Designing a minibinder against a Cupriavidus DUF930 protein

A phenylalanine on a strand of the target offers its aromatic ring to the binder, in a site that also holds arginines, aspartates and tryptophans. The target is a DUF930 domain-containing protein from Cupriavidus, possibly a single domain of it, and the binder is an 80-residue miniprotein. None of these binders has been made or assayed, so all structures and outcomes are computed.

Target sequence: MARSNRLHRALLAALVATAAYPAAAQDSSPLTDSQRQALDRAIGTLRTPADRNVASQWSDARKVAEVMCRPLALQELKRTDAKVDRVFLGDDTPQSLSLKGNTVLEGNGQARGRSGWRNFTFTCLLDAQTARATAFEATFEGRK

Starting binder: MRIQYTLSNKRGESVTAEDLFALFEAARGDADEFVALLRARFPGFEVEVEDTQPSMIPITNPDDPDDGADVRVFPPASAQ

Predicted complex (target, then binder):
């Protein structure tokens, strides 16, 4: 009655060998599948192919900043200055944004509010399971 | 010079990333020329130039506050 034992063993061995192929992906990819899917979905909702192409080429830190942290940053900064209507996180340098694992984004930014544009540094906390930003705190620099 | 725009300030169809990069290239690294090209390309828009580091250029449709883009212009990396 056990007619298929040899075929089972051969198939399992072949599958293990193919699973051993390295994805050639770096083993330093800190974001979870949930976080990557949230980023890809948000970028996919951009209205033009050119905008989607630009966003798809961003670093992980930049994607997290734009998709997860910036919406919360705008909301939080409006609580202390209702005139805030623009927020930028990071700049064009690699040092401007630092993604710490998959739970913290730190960097510099700018906000336009009642007194014009003001520079800040920030910390953005991330929930790796829900793929959301959970806290945003900014420290403004006093300069003119 | 490099340009950067943001997702959450870009809900309309009038200003695309392709437009911004093409005009930036045509300006040949001259920020004043880039602003002039933006104003010529989007004549019904308000193009504001903020004198910060880096420069900030909100491009706003006065008839639709959700149409436009926020652009930052960075100096060449070798100049930083």
């Amino acid at each position: 009655m056990a007619r298929s034992n040899r075929l089972h063993r051969a198939l399992l061995a072949a599958l293990v060998a193919t699973a051993a192929y390295p994805a050639a992906a770096q083993d330093s990819s800190p974001l979870t599948d949930s976080q990557r899917q949230a980023l890809d979905r948000a970028i996919g909702t951009l209205r033009t192919p050119a905008d989607r192409n630009v966003a798809s080429q961003w670093s992980d830190a930049r994607k997290v900043a734009e998709v997860m942290c910036r919406p919360l940053a705008l909301q939080e900064l409006k609580r202390t200055d209702a005139k805030v209507d623009r927020v930028f996180l990071g700049d064009d340098t690699p040092q401007s944004l630092s993604l710490k694992g998959n739970t913290v984004l730190e960097g510099n930014g700018q906000a336009r509010g009642r007194s014009g544009w003001r520079n800040f540094t920030f910390t953005c906390l991330l929930d790796a399971q829900t793929a959301r930003a959970t806290a945003f705190e900014a420290t403004f620099e006093g300069r003119k | 010079m490099r340009i950067q725009y943001t997702l959450s300030n870009k809900r309309g169809e009038s200003v695309t990333a392709e437009d911004l990069f093409a005009l930036f290239e045509a300006a040949r690294g001259d920020a004043d020329e880039f602003v002039a090209l933006l104003r010529a390309r989007f004549p019904g828009f308000e193009v504001e130039v903020e004198d910060t580091q880096p420069s900030m250029i909100p491009i706003t449709n006065p008839d639709d506050p959700d149409d436009g883009a926020d652009v930052r212009v960075f100096p060449p990396a070798s100049a930083q």

At the start, binder residues T6, M56, D70 and R72 gather around that phenylalanine, target F88, while binder Y5 and F21 rest against V54 on a target helix. Each mutant is made from the best design so far, called the current lead, and compared with it.

What happens when the binder takes T6Y and F74K together? Predicted affinity is lower, and the starting design remains the current lead. T6, on the first strand, hydrogen-bonds to target R70 and lies against F88, while F74, on the fourth, covers target D91 and D92. The mutant cannot be placed reliably. Tyrosine may be too bulky, or lysine a poor substitute for the ring, but the effects cannot be separated.

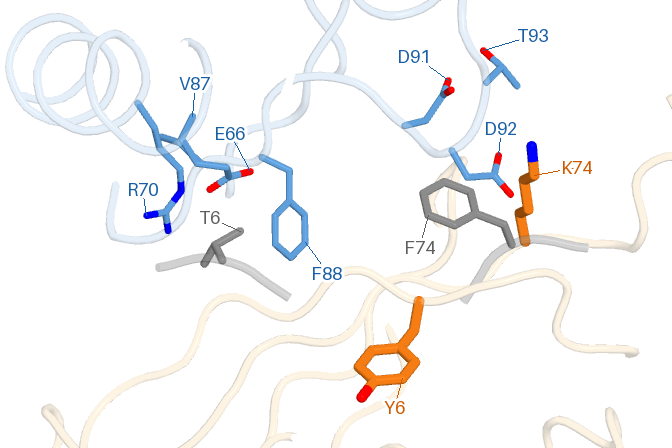
T6Y and F74K laid onto the earlier pose near target R70, F88, D91 and D92, with old side chains gray, new ones orange and target residues blue. In every panel, a dashed line is a polar contact in that particular model; the text goes by what most predictions agree on, which may be fewer bonds.

How does the binder respond to D70P on its fourth strand? The mutant is inferior by the score and is set aside. Binder D70 forms a salt bridge with target R86 and touches F88. With proline, the modelled arrangement is uncertain. Proline removes both the negative charge and a backbone NH, so it may cost the ion pair and disturb the strand.

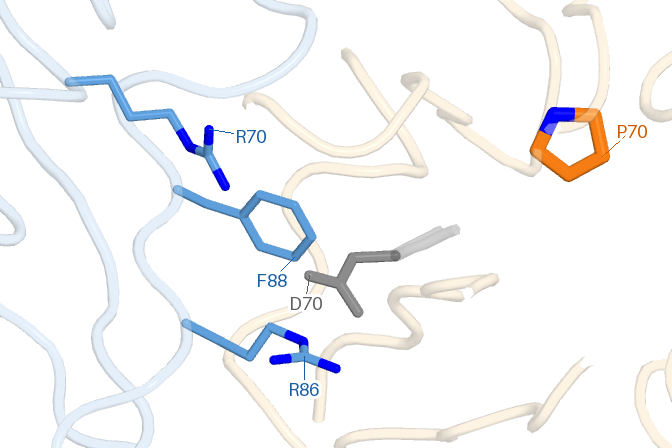
D70P laid onto the earlier pose, beside target R70, R86 and F88.

What does P58I do on the binder's third strand? Predicted affinity is higher, and this mutant becomes the current lead. The proline only grazes target R112 and W117, whereas isoleucine settles against target R86. A beta-branched side chain suits a strand and can lie along the hydrocarbon part of an arginine, so both effects may contribute.

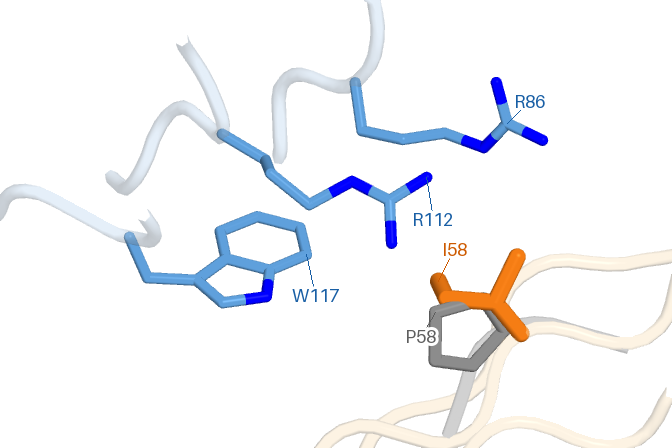
P58I with target R86, R112 and W117.

Does shortening an acidic side chain in a binder loop, with E13D, matter? By the score the mutant is inferior, so E13 stays. In the current lead, the glutamate lies against target R47 and forms a salt bridge with it. Aspartate merely brushes target T48. It has the same charge but is one methylene shorter, and probably cannot reach the arginine as well.

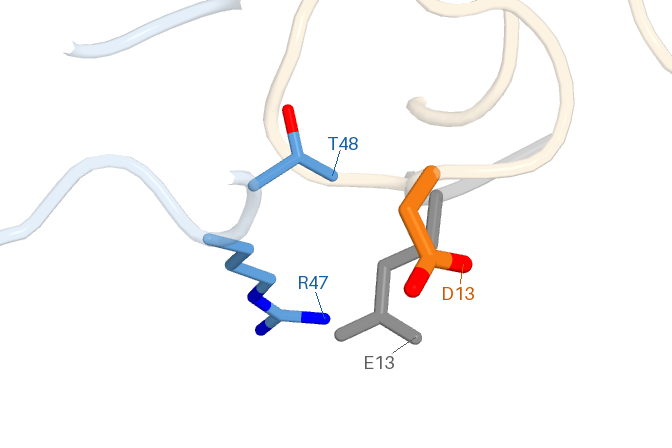
E13D with target R47 and T48.

What comes of R11L in the same loop? It is superior by the score and joins I58 in the current lead. R11 has no persistent partner on the target, and leucine only skims target D51, so local contacts explain little. Elsewhere, binder Q4 now meets target F88 and hydrogen-bonds to the backbone of L89 and G90. The benefit may be indirect, through how the binder sits.

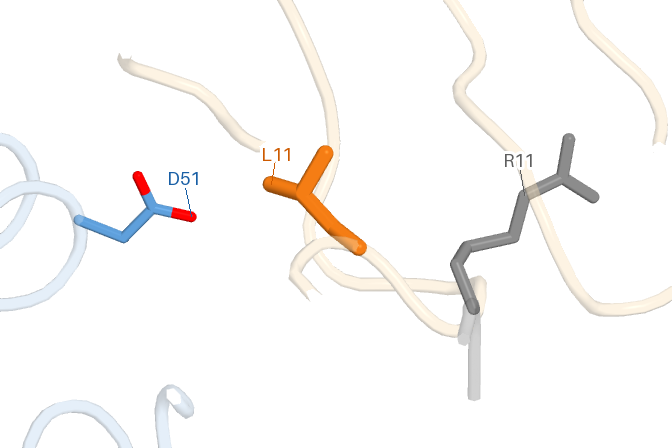
R11L near target D51, with the old binder laid onto the new pose.

How do the replacements E50A and I58F fare together? Predicted affinity is far lower, and neither is kept. E50, on the binder's second strand, makes a salt bridge with target R112 and a hydrogen bond to W117, while binder I58 leans on target R86. No trustworthy complex emerges for the mutant. Alanine cannot make those polar contacts and phenylalanine may crowd its neighbors, so either could be responsible.

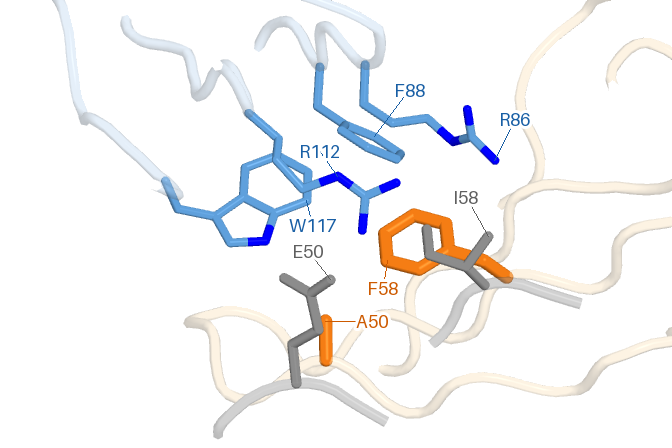
E50A and I58F with target R86, F88, R112 and W117.

What if the binder carries E13Q and E50F instead? This mutant is far inferior by the score, and the current lead stands. Position 13 has only a glancing contact with target R47, before and after. F50 rests on target W117 but gives up the hydrogen bond to it and the salt bridge to R112. Binder Q4 also leaves target F88, L89 and G90 for R62, and binder T6 regains its hydrogen bond to target R70. The contacts point toward position 50, though the pair cannot prove it.

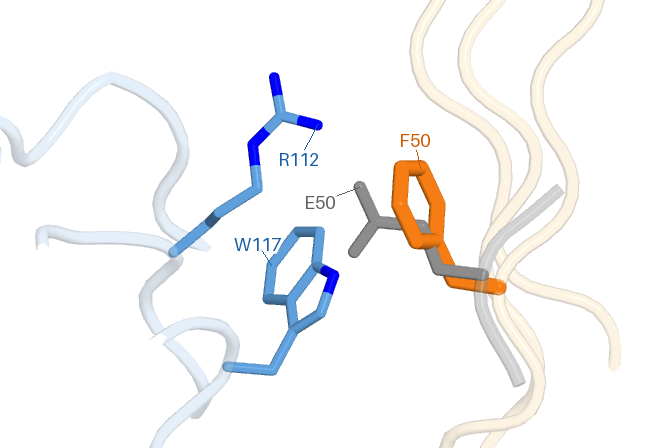
E50F with target R112 and W117.

And what does E50L do alone? Predicted affinity is again far lower, so the glutamate stays. Leucine touches target W117 but makes neither polar contact, and the binder shifts. Its Q4 loses target F88, L89 and G90, while its T6 and D70 gain polar contacts with target R70. This single replacement suggests that hydrophobic contact with W117 cannot stand in for the glutamate's salt bridge and hydrogen bond.

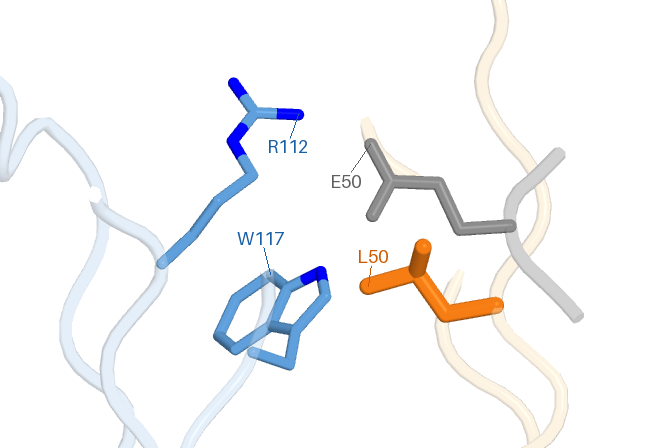
E50L with target R112 and W117.

What is the effect of R72I with F74L on the binder's fourth strand? By the score the pair is far inferior, and it is dropped. R72 lies across target F88 and hydrogen-bonds to Q110 and the backbone of G90, while F74 covers target D91 and D92. The mutant's position on the target is unresolved. Isoleucine lacks arginine's reach and side-chain donors, and leucine lacks a flat face, so both may contribute.

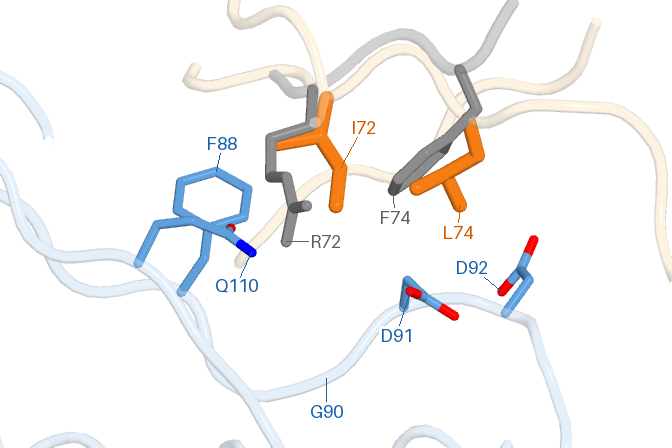
R72I and F74L with target F88, G90, D91, D92 and Q110.

How does E18F, on the binder's first helix, combine with V71I on its fourth strand? The result is lower predicted affinity, and both are discarded. Like the glutamate, F18 touches target A50 and hydrogen-bonds through its backbone to D51. Position 71 hardly reaches target F88 with either side chain. These unchanged contacts do not explain the decline, although binder Q4 loses its hold on target F88 and G90.

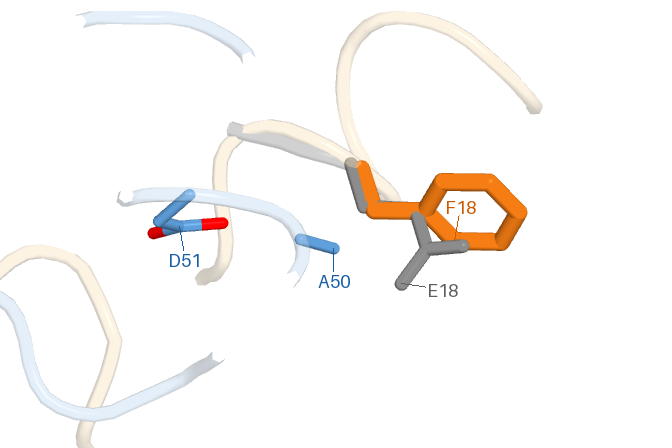
E18F with target A50 and D51.

What follows from pairing Y5M with F74K in the binder? Predicted affinity is far lower, leaving the current lead in place. Y5, on the first strand, sits against target W58 and makes a backbone hydrogen bond to R62. Methionine loses that bond and scarcely meets the tryptophan. K74 keeps contact with target D92 but not D91, and forms no salt bridge despite its charge. Losing either aromatic ring could account for the result.

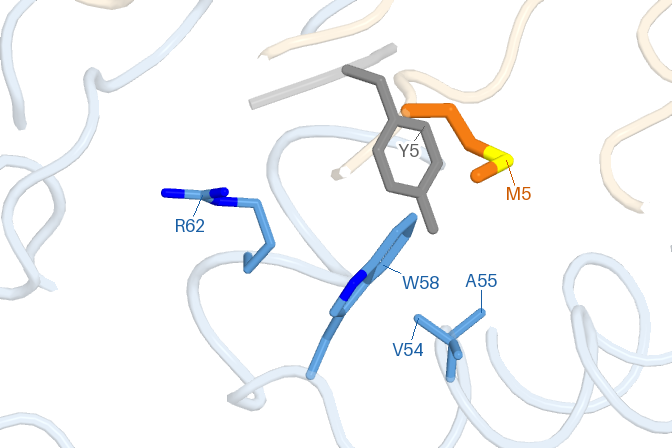
Y5M with target V54, A55, W58 and R62.

What about reversing two binder charges, with E13R and R72E? The mutant is far inferior by the score and goes no further. It has no dependable modelled position, but the old contacts suggest reasons. E13R puts a positive charge near target R47. R72E removes the donors that reach target G90 and Q110, and brings an acid toward the loop carrying D91 and D92.

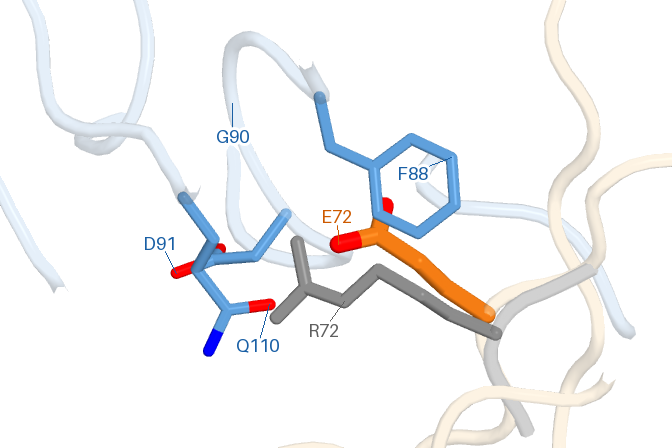
R72E with target F88, G90, D91 and Q110.

How does the binder fare with E25A on its first helix and M56K on its third strand? Predicted affinity is higher, and both replacements enter the current lead. Position 25 makes no lasting target contact either way. K56 preserves methionine's packing against target F88, Q110 and W117 and adds a hydrogen bond to Q110, as suits a long hydrocarbon chain with a polar tip. It is the likelier cause, though it is not tested alone.

Elsewhere, the backbone of binder Q53 bonds to target Q110, binder E50 settles against target W117, and binder T6 bonds to target R70. Binder Q4 loses target F88, L89 and G90, so those contacts appear dispensable.

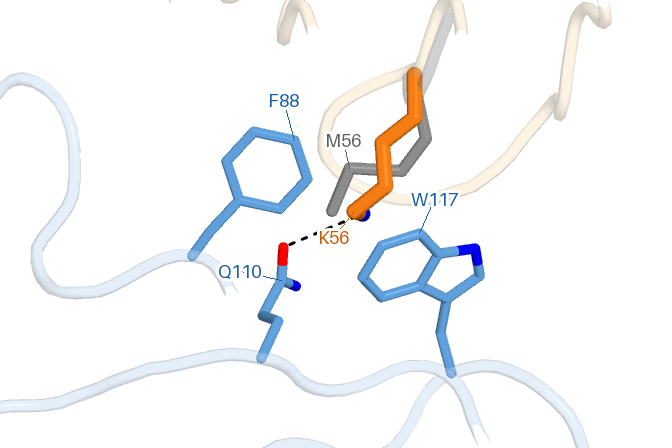
M56K with target F88, Q110 and W117.

What does removing a hydroxyl from the binder, with Y5F, change? By the score the mutant is far inferior, so tyrosine is retained. In the current lead, Y5 nestles against target V54 and W58, and its backbone hydrogen-bonds to R62. Phenylalanine could in principle do all of this, yet it yields no reliable complex. The hydroxyl seems to matter for a reason these contacts do not reveal.

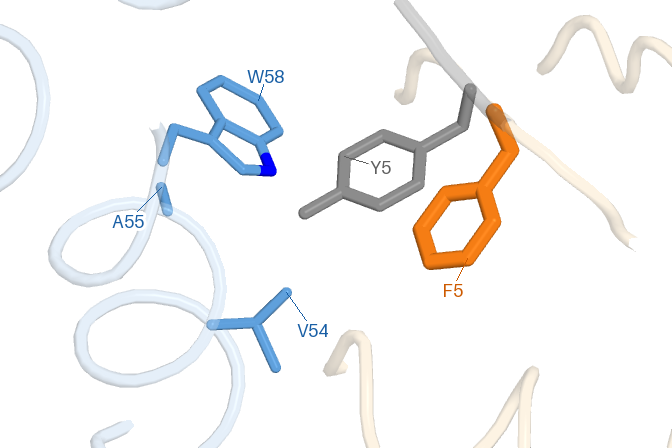
Y5F laid onto the earlier pose, beside target V54, A55 and W58.

What happens with F21H on the binder's first helix? Predicted affinity is far lower, and F21 stays. The phenylalanine presses on target V54, whereas histidine finds no consistent partner. A close approach between the like charges of binder E18 and target D51 disappears, but that does not compensate. The valine probably favors the larger, less polar ring.

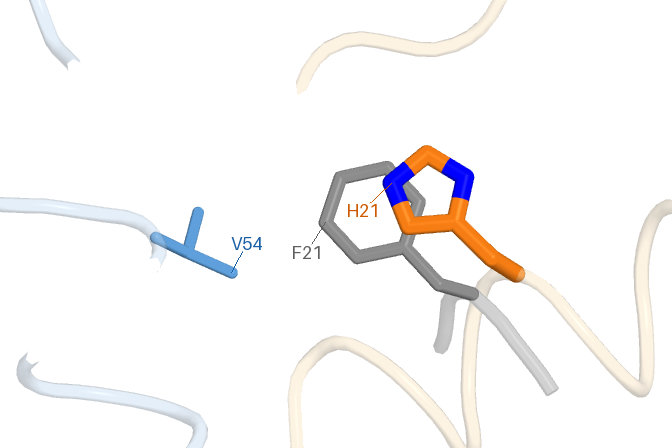
F21H with target V54.

How does the same exchange, F74H, play out on the binder's fourth strand? It is inferior by the score and is not adopted. Phenylalanine spans target D91 and D92, while histidine reaches only D92. Binder R72 picks up contact with D91, but binder K56 no longer packs against target Q110. Even beside two acids, covering the loop appears to count for more than polarity.

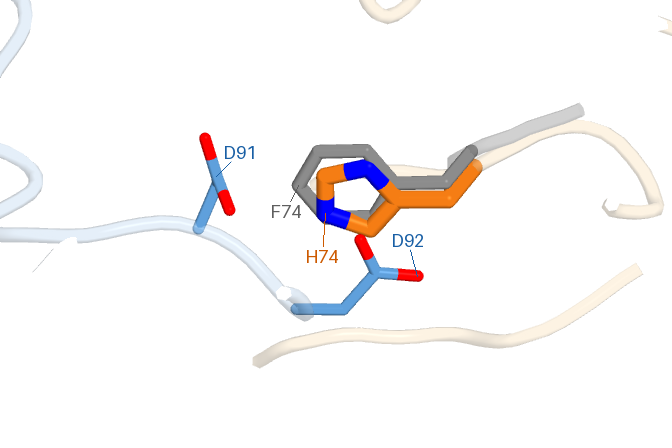
F74H with target D91 and D92.

The best design overall carries R11L, E25A, M56K and P58I. It is far superior to the start by the score, and its interface is predicted with confidence.

Final binder: MRIQYTLSNKLGESVTAEDLFALFAAARGDADEFVALLRARFPGFEVEVEDTQPSKIIITNPDDPDDGADVRVFPPASAQ

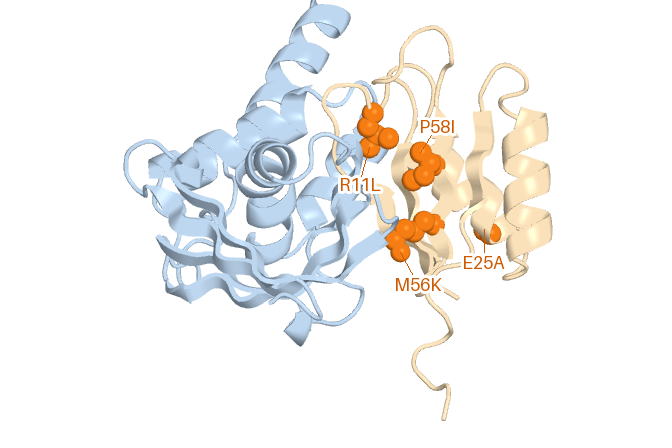
The whole final complex, with the target pale blue, the binder pale orange and side chains that differ from the start as orange spheres.

Around target F88 and Q110, the predictions favor long side chains that pack with their stems and hydrogen-bond with their tips, as binder K56 and R72 do. They favor acids facing the target's arginines, with binder E48 and E50 at R112 and binder D70 at R70 and R86. Isoleucine suits binder position 58, beside target R86. On the target's helical side, binder Y5 and F21 supply aromatic packing at V54, with Y5 also reaching W58. They are supported by binder T6 at target R70 and by L7, which is never varied. Leucine at binder position 11 helps with little direct contact, and phenylalanine is the preferred cover at position 74 for the target's acidic loop.

The predictions argue against hydrophobic replacements at binder position 50, proline at 70, a shorter acid at 13, histidine at 21 or 74, and even phenylalanine at 5. Replacing binder T6 or R72, or putting lysine at 74, also looks unfavorable, though that evidence comes only from paired replacements.